# Reading a nanobody interface on a STAS/SEC14 domain

An aspartate set among leucines marks the helical part of this binding site, with a β-strand running alongside. The target is a STAS/SEC14 domain-containing protein from Cytophagales, and the binder is a nanobody.

Target sequence: MATQELLSQPHLLISYDYENEWLYADWIGDQDLQSVQEGCEQLLEFLKAERCQKVLNDNSRVTSMWSDAAEWGGKVWFPAMAEGGLKYFAWVYSPNHYSRLSTDLMLGYTTSPIVATFDDIGTASAWLRQM

Starting nanobody sequence: EVQLVESGGGVVQPGGSLRLSCAASGFTFENLNAYWYRQAAGIERELIASISFEGYGAYVDSVKGRFTISRDNSENTMYLQMNSLRAEDTGLYYCAAVPRVGGVVLHFSYWGQGTLVTVSS

Here is the predicted structure of the unmutated complex.
Amino acid sequence: MATQELLSQPHLLISYDYENEWLYADWIGDQDLQSVQEGCEQLLEFLKAERCQKVLNDNSRVTSMWSDAAEWGGKVWFPAMAEGGLKYFAWVYSPNHYSRLSTDLMLGYTTSPIVATFDDIGTASAWLRQM
Amino acid sequence: EVQLVESGGGVVQPGGSLRLSCAASGFTFENLNAYWYRQAAGIERELIASISFEGYGAYVDSVKGRFTISRDNSENTMYLQMNSLRAEDTGLYYCAAVPRVGGVVLHFSYWGQGTLVTVSS
């Protein structure tokens, strides 16, 4: 089995990819301040537990604006992830315009770790493997 | 070489308006997400607005309803229309752009000198 499920909730699936040694976060449907904060805190705990340096963050199925979480994500959560060992974060955009704007707003607050954005999971995965 | 040049700053009374410009050279603006930041004296540089390559804008709470970000790809320029200006809007305004070709790294090496906005009576 190439992956192991770590979390399965209606709005978020988190798994560990043993071949590539990264966490995969698959966000699903509408998100808001609470769901983003909860999922982000869980991802941080798995990052530390797996001693993982890479995250593949998939927003391709996100359907809503979640910009209320953007400042917290950039100023609090991303630094905590970097302190926890995260070096590379690959972010697959949602096709939803408001979700894309939420991502962009969070990244405008973010100074660490290294984050790259992509329109599809294939290019995101290829980039992350090279890191 | 890549450059971003801000302009349009000035002195204005509370309640007034200004329009800032950010002109890009050395790359094609149409493939960029872009941002405005401001820095008041003694304070760290803060994000105020972003605009996607499609032209959709997002704003921090302190400027929502007062500021409008826009872009003109034929001129390689983005704009910040600032209305209902307040004393706390005083500061140096910077623009930044994020290329979308390949993997995107948010930390730019290229910042302009900024354009000063002073709101005072």
């Amino acid at each position: 089995m190439a992956t192991q499920e770590l979390l399965s909730q209606p709005h978020l699936l988190i798994s560990y990819d043993y071949e590539n040694e990264w966490l995969y976060a698959d966000w699903i449907g509408d998100q808001d301040l609470q769901s983003v904060q909860e999922g982000c805190e869980q991802l941080l705990e798995f990052l530390k537990a797996e001693r993982c340096q890479k995250v593949l963050n998939d927003n391709s199925r996100v359907t809503s604006m979640w910009s209320d979480a953007a400042e917290w994500g950039g100023k609090v959560w991303f630094p905590a992830m970097a302190e926890g060992g995260l070096k590379y974060f690959a972010w697959v955009y949602s096709p939803n315009h408001y979700s894309r704007l939420s991502t962009d707003l969070m990244l405008g607050y973010t100074t660490s770790p290294i984050v790259a954005t992509f329109d599809d999971i294939g290019t995101a995965s290829a980039w992350l493997r090279q890191m | 070489e890549v450059q971003l040049v801000e302009s349009g700053g000035g002195v204005v009374q509370p309640g007034g308006s200004l329009r800032l410009s950010c002109a890009a050279s050395g790359f094609t603006f149409e493939n960029l997400n872009a941002y405005w930041y401001r820095q008041a004296a003694g304070i760290e540089r803060e994000l105020i607005a972003s605009i996607s390559f499609e032209g959709y804008g997002a704003y921090v709470d302190s400027v929502k309803g007062r500021f409008t970000i826009s872009r003109d790809n034929s001129e390689n320029t983005m704009y910040l229309q600032m209305n209902s200006l307040r004393a706390e809007d005083t500061g140096l305004y910077y623009c930044a752009a994020v290329p979308r070709v390949g993997g995107v790294v948010l930390h730019f090496s290229y910042w302009g000198q900024g354009t000063l906005v002073t709101v005072s009576s």

All structures here are computed, and each mutation's effect is inferred from a model's assessment of the interface, not measured. Each candidate is made from, and compared with, the best design so far, called the template. Numbering is sequential along each chain and follows no antibody scheme.

## 1. Asn33 to Leu

Changing Asn33 to Leu in CDR1 is predicted to stabilize the complex greatly. The asparagine hydrogen-bonds to target Tyr93 and Asp104, whereas the leucine simply rests against Asp104. Filling this space with a nonpolar side chain appears to be worth more than those bonds, perhaps because an amide must shed water to form them. This candidate becomes the template.

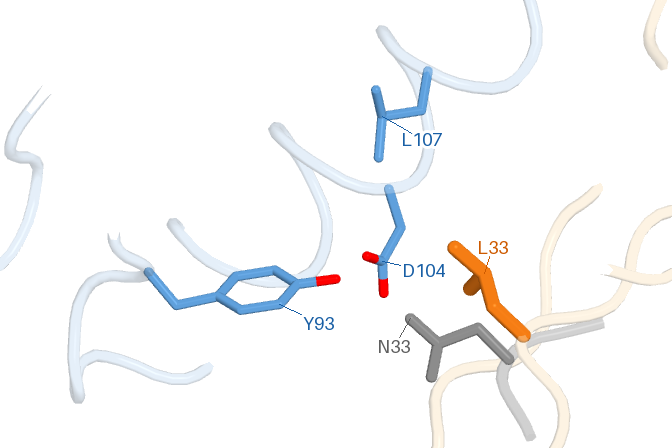
Asn33 to Leu, with the old side chain in gray, the new one in orange, and target Tyr93, Asp104 and Leu107 in blue. Throughout, dashed lines are the polar contacts of just the one model drawn; the description keeps to bonds found in a majority of the models.

## 2. Tyr35 to Ser and Arg100 to Asp

Tyr35 to Ser in CDR1, with Arg100 to Asp in CDR3, gives a much poorer predicted binder. In the template, Tyr35 hydrogen-bonds to the backbone of target Asp104 and lies against that residue and Gly108. Binder Arg100 forms a salt bridge with target Asp119, although it also sits near the target's own Arg100. The candidate cannot be placed reliably on the target, and either the lost ring or the reversed charge could be responsible.

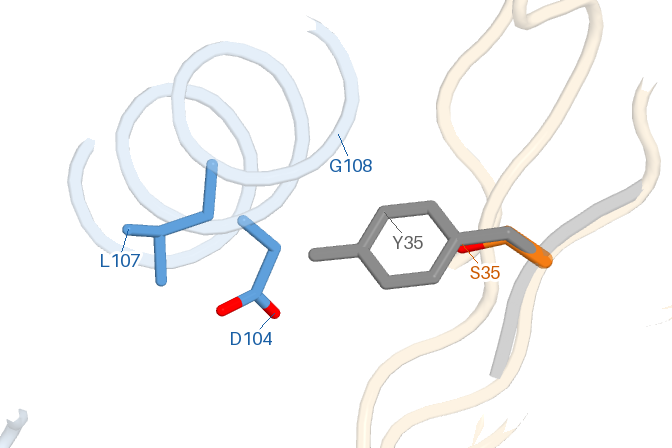
Tyr35 to Ser, laid onto the template's pose, beside target Asp104, Leu107 and Gly108.

## 3. Leu33 to Asn and Tyr35 to Met

Predicted binding is sharply reduced by Leu33 to Asn together with Tyr35 to Met. Both template residues touch target Asp104, and without them no dependable binding arrangement emerges. The first mutation undoes the earlier gain, while methionine lacks tyrosine's flat ring and hydroxyl. Since the reversion is costly by itself, methionine's share is unclear.

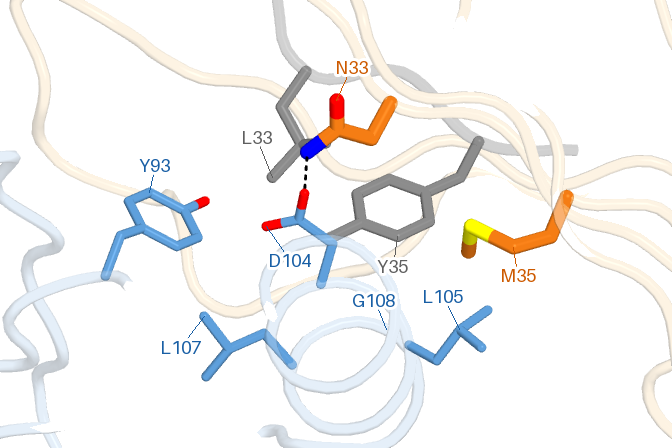
Leu33 to Asn and Tyr35 to Met, with target Tyr93, Asp104, Leu105, Leu107 and Gly108.

## 4. Ala58 to Val and Leu106 to Ser

Ala58 to Val in CDR2 and Leu106 to Ser in CDR3 are expected to reduce affinity greatly. Valine touches target Leu101 and Leu105, just as alanine does. Binder Leu106, however, leans on target Trp127, and serine keeps no lasting contact. Losing that hydrophobic pairing is the more visible explanation, although crowding by the branched valine cannot be excluded.

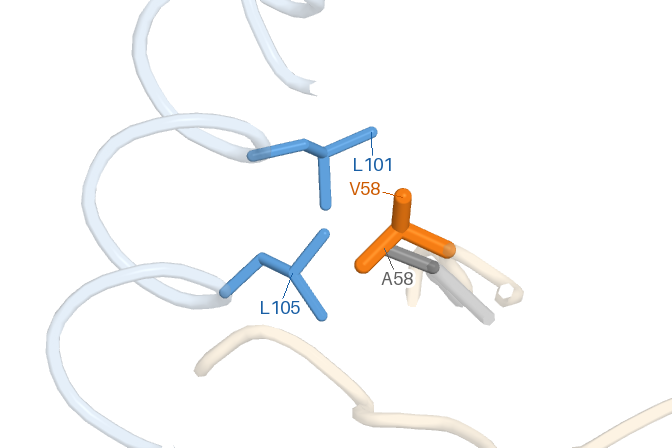
Ala58 to Val beside target Leu101 and Leu105.

## 5. Leu33 to Ser and Arg100 to Phe

Combining Leu33 to Ser with Arg100 to Phe is predicted to destabilize the complex severely. The modelled placement is too uncertain to show new contacts. Serine is probably too small to reproduce leucine's packing against target Asp104, and phenylalanine has no charge to offer target Asp119. The two effects cannot be separated.

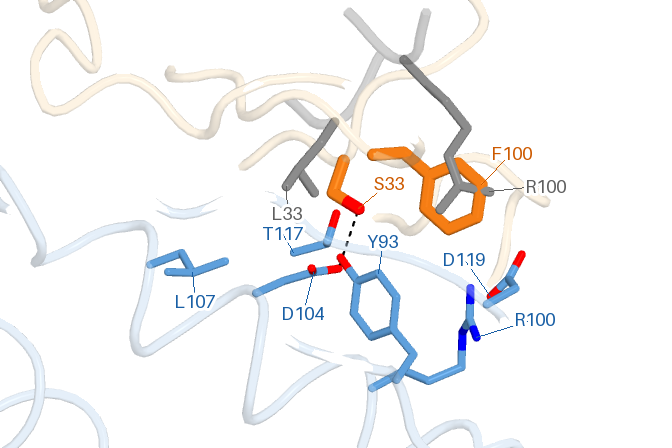
Leu33 to Ser and Arg100 to Phe, with target residues including Tyr93, Arg100, Asp104 and Asp119.

## 6. Leu33 to Lys and Tyr56 to Thr

With Leu33 to Lys and, in CDR2, Tyr56 to Thr, the candidate is a far poorer predicted binder. Yet its contacts look attractive. Lys33 forms a salt bridge with target Asp104 and hydrogen-bonds to Tyr93 and Thr117. Thr56 keeps tyrosine's contacts with target His97 and Leu101 and adds a hydrogen bond to His97. The CDR3 backbone also gains bonds to target Thr117, while framework Leu47 loses touch with target Leu105.

Extra polar contacts need not mean a better interface. Burying a charge may cost more than it returns, or the smaller threonine may cover the helix less well.

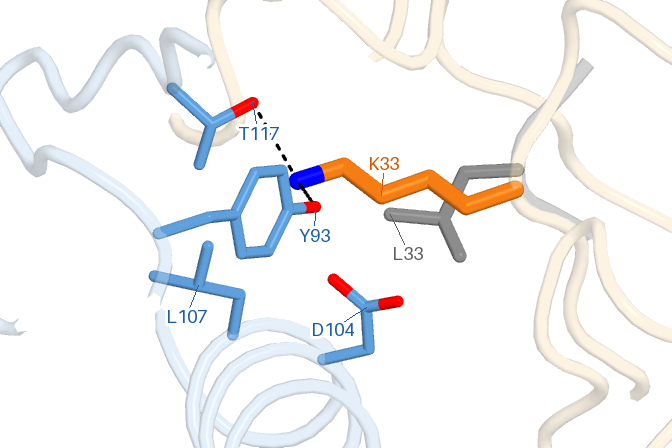
Leu33 to Lys among target Tyr93, Asp104, Leu107 and Thr117.

## 7. Val105 to Arg

Val105 to Arg in CDR3 is expected to reduce affinity. Both residues hydrogen-bond to target Thr117, backbone to backbone. Arginine adds packing against target Tyr93 and Thr117 and a salt bridge with Asp119, but it also approaches target Arg100. Repulsion between these positive charges plausibly outweighs the gains.

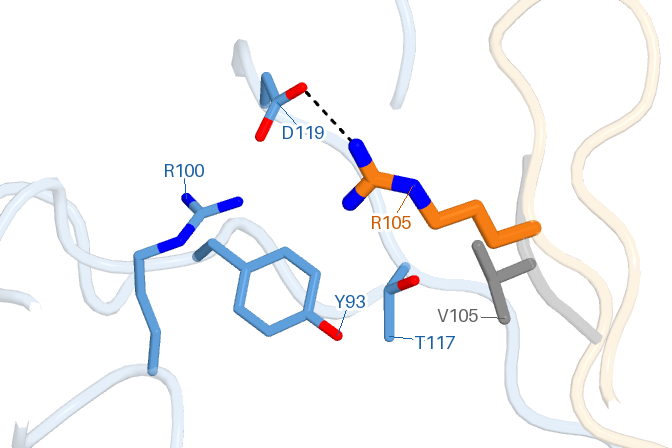
Val105 to Arg with target Tyr93, Arg100, Thr117 and Asp119.

## 8. Tyr35 to Phe and Tyr56 to Arg

Predicted binding falls steeply when Tyr35 to Phe accompanies Tyr56 to Arg, and the nanobody's position becomes uncertain. Phenylalanine lacks the hydroxyl that bonds to the backbone of target Asp104. Arginine puts a flexible, charged chain where a ring covers target His97 and Leu101. Either change could contribute.

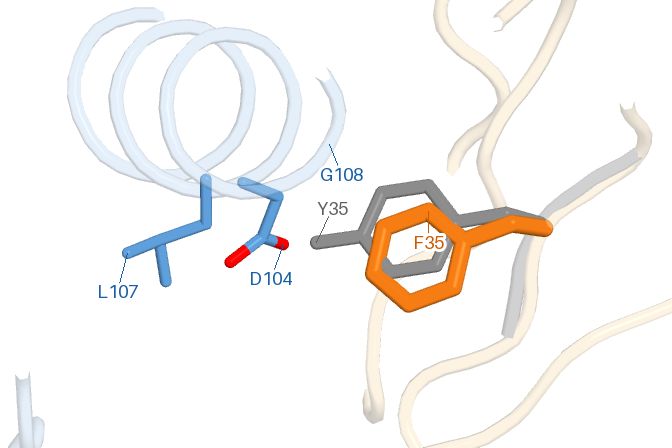
Tyr35 to Phe, superimposed on the template's pose, with target Asp104, Leu107 and Gly108.

## 9. Ser52 to Lys and Arg100 to Asn

Ser52 to Lys in CDR2, paired with Arg100 to Asn, is predicted to destabilize the complex greatly. Ser52 only grazes target Leu101 and Asp104, but a long lysine may not fit in its place. Asparagine cannot preserve the salt bridge with target Asp119. With no trustworthy structure for this candidate, both explanations remain tentative.

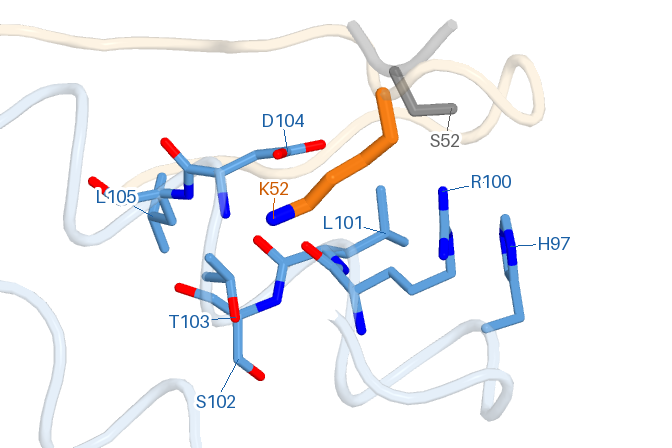
Ser52 to Lys, laid onto the template's pose, near target His97 and residues Arg100 through Leu105.

## 10. Glu54 to Asp

Glu54 to Asp in CDR2 yields a poorer predicted binder. Glutamate forms a salt bridge with target Arg100, whereas aspartate makes no consistent contact. The charge is the same but the side chain is one methylene shorter, so reach appears to matter.

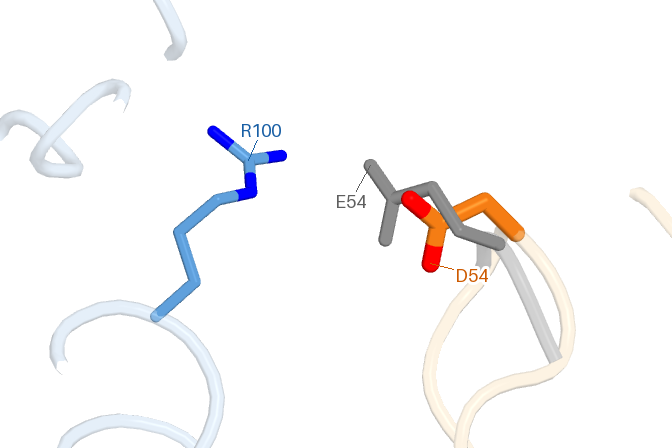
Glu54 to Asp beside target Arg100.

## 11. Tyr35 to Leu

Tyr35 to Leu is expected to reduce affinity drastically, and it leaves no convincing bound arrangement. As a single mutation, it shows that this position matters in its own right. Leucine is hydrophobic, but it cannot bond to the backbone of target Asp104. Its branched shape probably also fits less well over target Gly108, where the absence of a side chain leaves room for a flat ring.

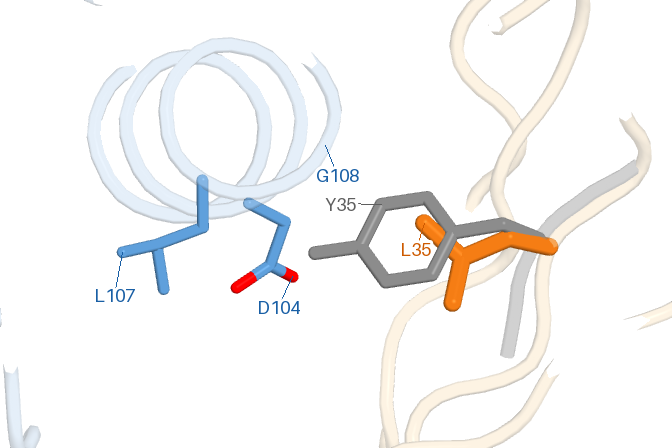
Tyr35 to Leu, placed in the template's pose, with target Asp104, Leu107 and Gly108.

## 12. His107 to Tyr

Predicted binding is greatly reduced by His107 to Tyr in CDR3. Histidine touches target Thr111 and hydrogen-bonds to its backbone, while its own backbone pairs with target Val115. Tyrosine instead contacts target Leu107 and bonds to that backbone, and binder Tyr35 loses its packing against target Asp104. The larger ring seems to pull the loop out of its strand pairing and disturb the neighbouring fit.

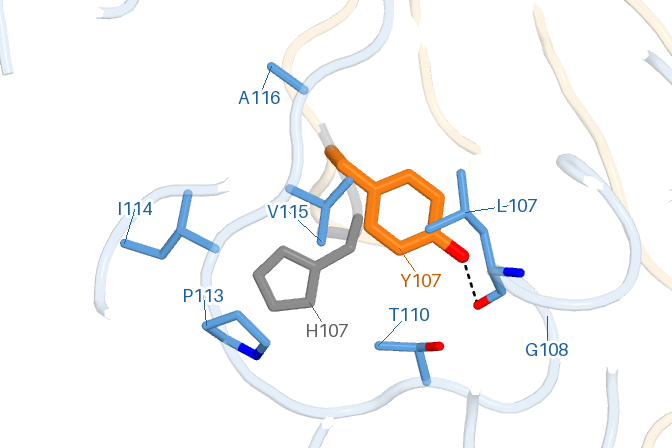
His107 to Tyr with target Leu107, Gly108, Thr110 and residues Pro113 through Ala116.

## 13. Tyr35 to Phe

On its own, Tyr35 to Phe is predicted to destabilize the complex. The ring still covers target Gly108 and now touches Leu107, but the hydrogen bond and packing with Asp104 disappear. Elsewhere, binder Phe53 gains contact with target Tyr93, and binder Tyr56 loses target Leu101.

The penalty is milder than with leucine, suggesting that ring and hydroxyl each contribute. It is also milder than in candidate 8, so Arg56 appears to add to the damage there.

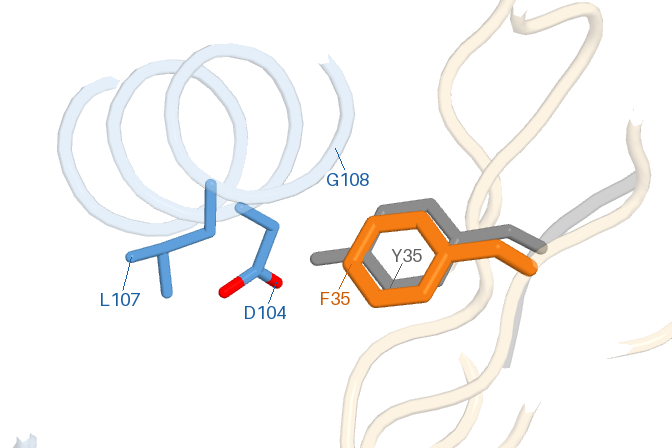
Tyr35 to Phe beside target Asp104, Leu107 and Gly108.

## 14. Glu54 to Asp and Tyr56 to Glu

Glu54 to Asp combined with Tyr56 to Glu makes a much poorer predicted binder. Asp54 loses the salt bridge with target Arg100 and only brushes His97. Glu56 still touches target His97 and Leu101 and hydrogen-bonds to the histidine. Because the loss exceeds that from Asp54 alone, Glu56 appears unfavorable here, perhaps because it brings a charge against a leucine.

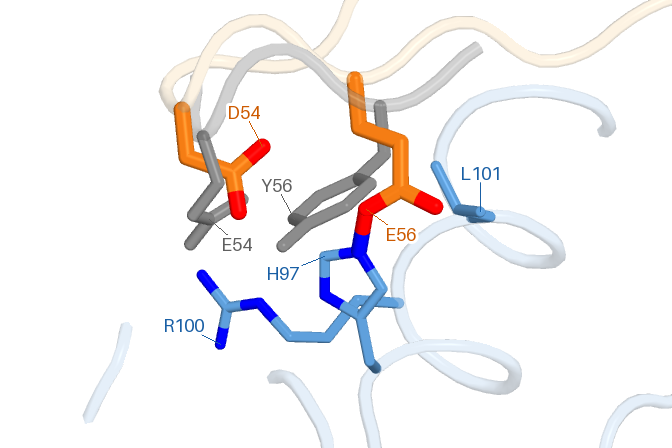
Glu54 to Asp and Tyr56 to Glu with target His97, Arg100 and Leu101.

## 15. Tyr56 to Glu and Leu106 to Ile

Affinity is expected to fall with Tyr56 to Glu and Leu106 to Ile. Glu56 again bonds to target His97, but this time loses Leu101. Isoleucine exchanges leucine's packing against target Trp127 for glancing contacts with that ring and with Ile114, Val115 and Ala116. Both mutations loosen hydrophobic contacts, so neither can take the blame alone.

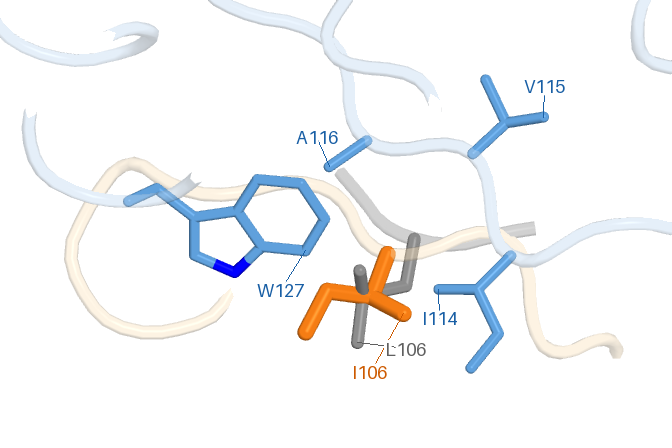
Leu106 to Ile with target Ile114, Val115, Ala116 and Trp127.

## 16. Val105 to Thr and Ser109 to Lys

Val105 to Thr and Ser109 to Lys, both in CDR3, are expected to enhance affinity greatly. Threonine keeps valine's backbone pairing with target Thr117. Ser109 has no regular partner, whereas lysine reaches the backbone of target Leu107 and hydrogen-bonds to it. Binder His107 also gains packing against target Ala116 and Thr117 and a hydrogen bond to the latter.

The loop seems to settle more closely along the strand, though the credit belongs to the pair. This candidate becomes the template, carrying Leu33 with it.

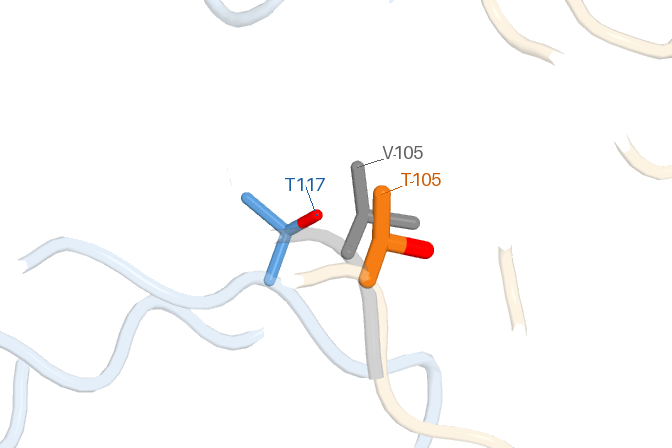
Val105 to Thr beside target Thr117.

## 17. Ser52 to Tyr and Tyr56 to Leu

Ser52 to Tyr with Tyr56 to Leu is predicted to destabilize the complex strongly. Tyr52 presses against target Leu101 and Asp104, while Leu56 keeps Leu101 but loses His97. Binder Tyr35, Leu47 and Ala58 lose packing against target Asp104, Leu105 and Leu101, respectively. A salt bridge from binder Arg100 to target Asp119 and a bond from Lys109 to the backbone of target Thr110 do not compensate. One reading is that the bulky Tyr52 wedges the nanobody away from the helix.

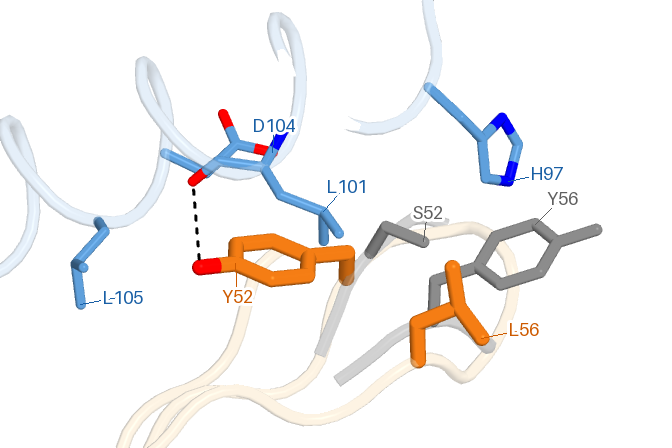
Ser52 to Tyr and Tyr56 to Leu with target His97, Leu101, Asp104 and Leu105.

## 18. Tyr56 to Ser and Tyr59 to Val

Predicted binding is essentially unchanged by Tyr56 to Ser and Tyr59 to Val in CDR2. Serine trades the ring's packing for a hydrogen bond to target His97. Valine gives up a faint contact with target Leu105, which binder Ala58 now touches. An aromatic residue at position 56 therefore seems dispensable, at least in this combination. The template stays as it is.

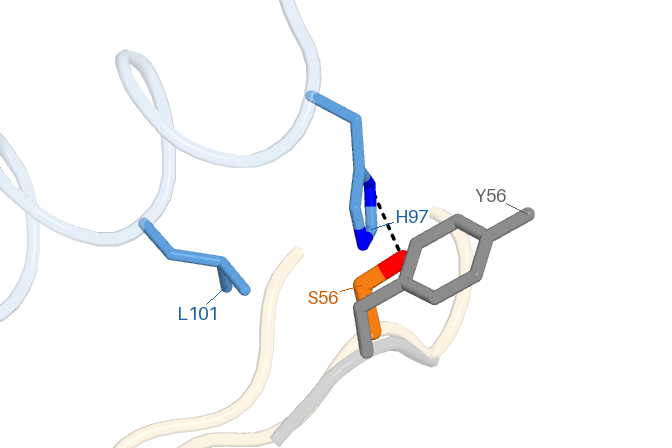
Tyr56 to Ser beside target His97 and Leu101.

## What the target wants from a binder

The best design is candidate 16, a far better predicted binder than the start, with a confidently modelled interface. It carries Asn33 to Leu, Val105 to Thr and Ser109 to Lys.

Final nanobody sequence: EVQLVESGGGVVQPGGSLRLSCAASGFTFENLLAYWYRQAAGIERELIASISFEGYGAYVDSVKGRFTISRDNSENTMYLQMNSLRAEDTGLYYCAAVPRVGGVTLHFKYWGQGTLVTVSS

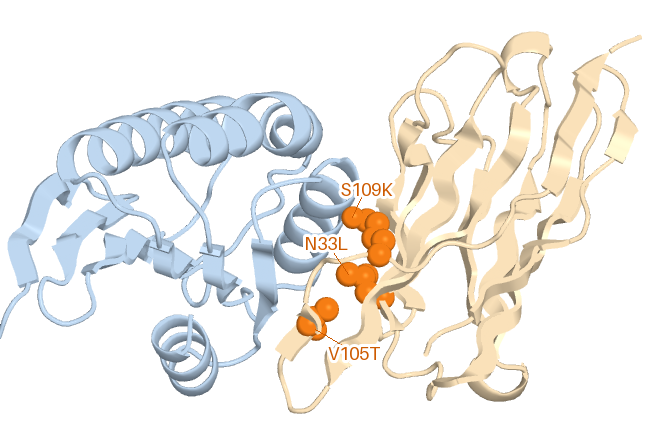
The whole final complex, with the target in pale blue, the binder in pale orange, and side chains that differ from the start as orange spheres.

Along the helix, the predictions favor nonpolar packing against target Asp104 from Leu33, and both the ring and the hydroxyl of Tyr35. Framework residues support this patch, although neither is varied: Tyr37 bonds to the backbone of target Gly108, and Leu47 covers target Leu105, Gly108 and Tyr109. In CDR2, glutamate is preferred to the shorter aspartate at position 54. Less certainly, because the mutations come in pairs, positions 52 and 58 are best kept small and position 56 uncharged.

Along the strand, the predictions favor a CDR3 whose backbone pairs with target Val115 and Thr117, with histidine at position 107 and Val104 against target Phe118. They favor the compact Thr105 together with Lys109, which is long enough to reach the target backbone. Keeping binder Arg100 and Leu106 is prudent, though neither is tested alone.

The changes to avoid are removing the ring or hydroxyl at position 35, enlarging His107 to tyrosine, and placing arginine at position 105 near target Arg100. In these predictions, added hydrogen bonds and salt bridges tend to help only when the surrounding packing is preserved and like charges stay apart.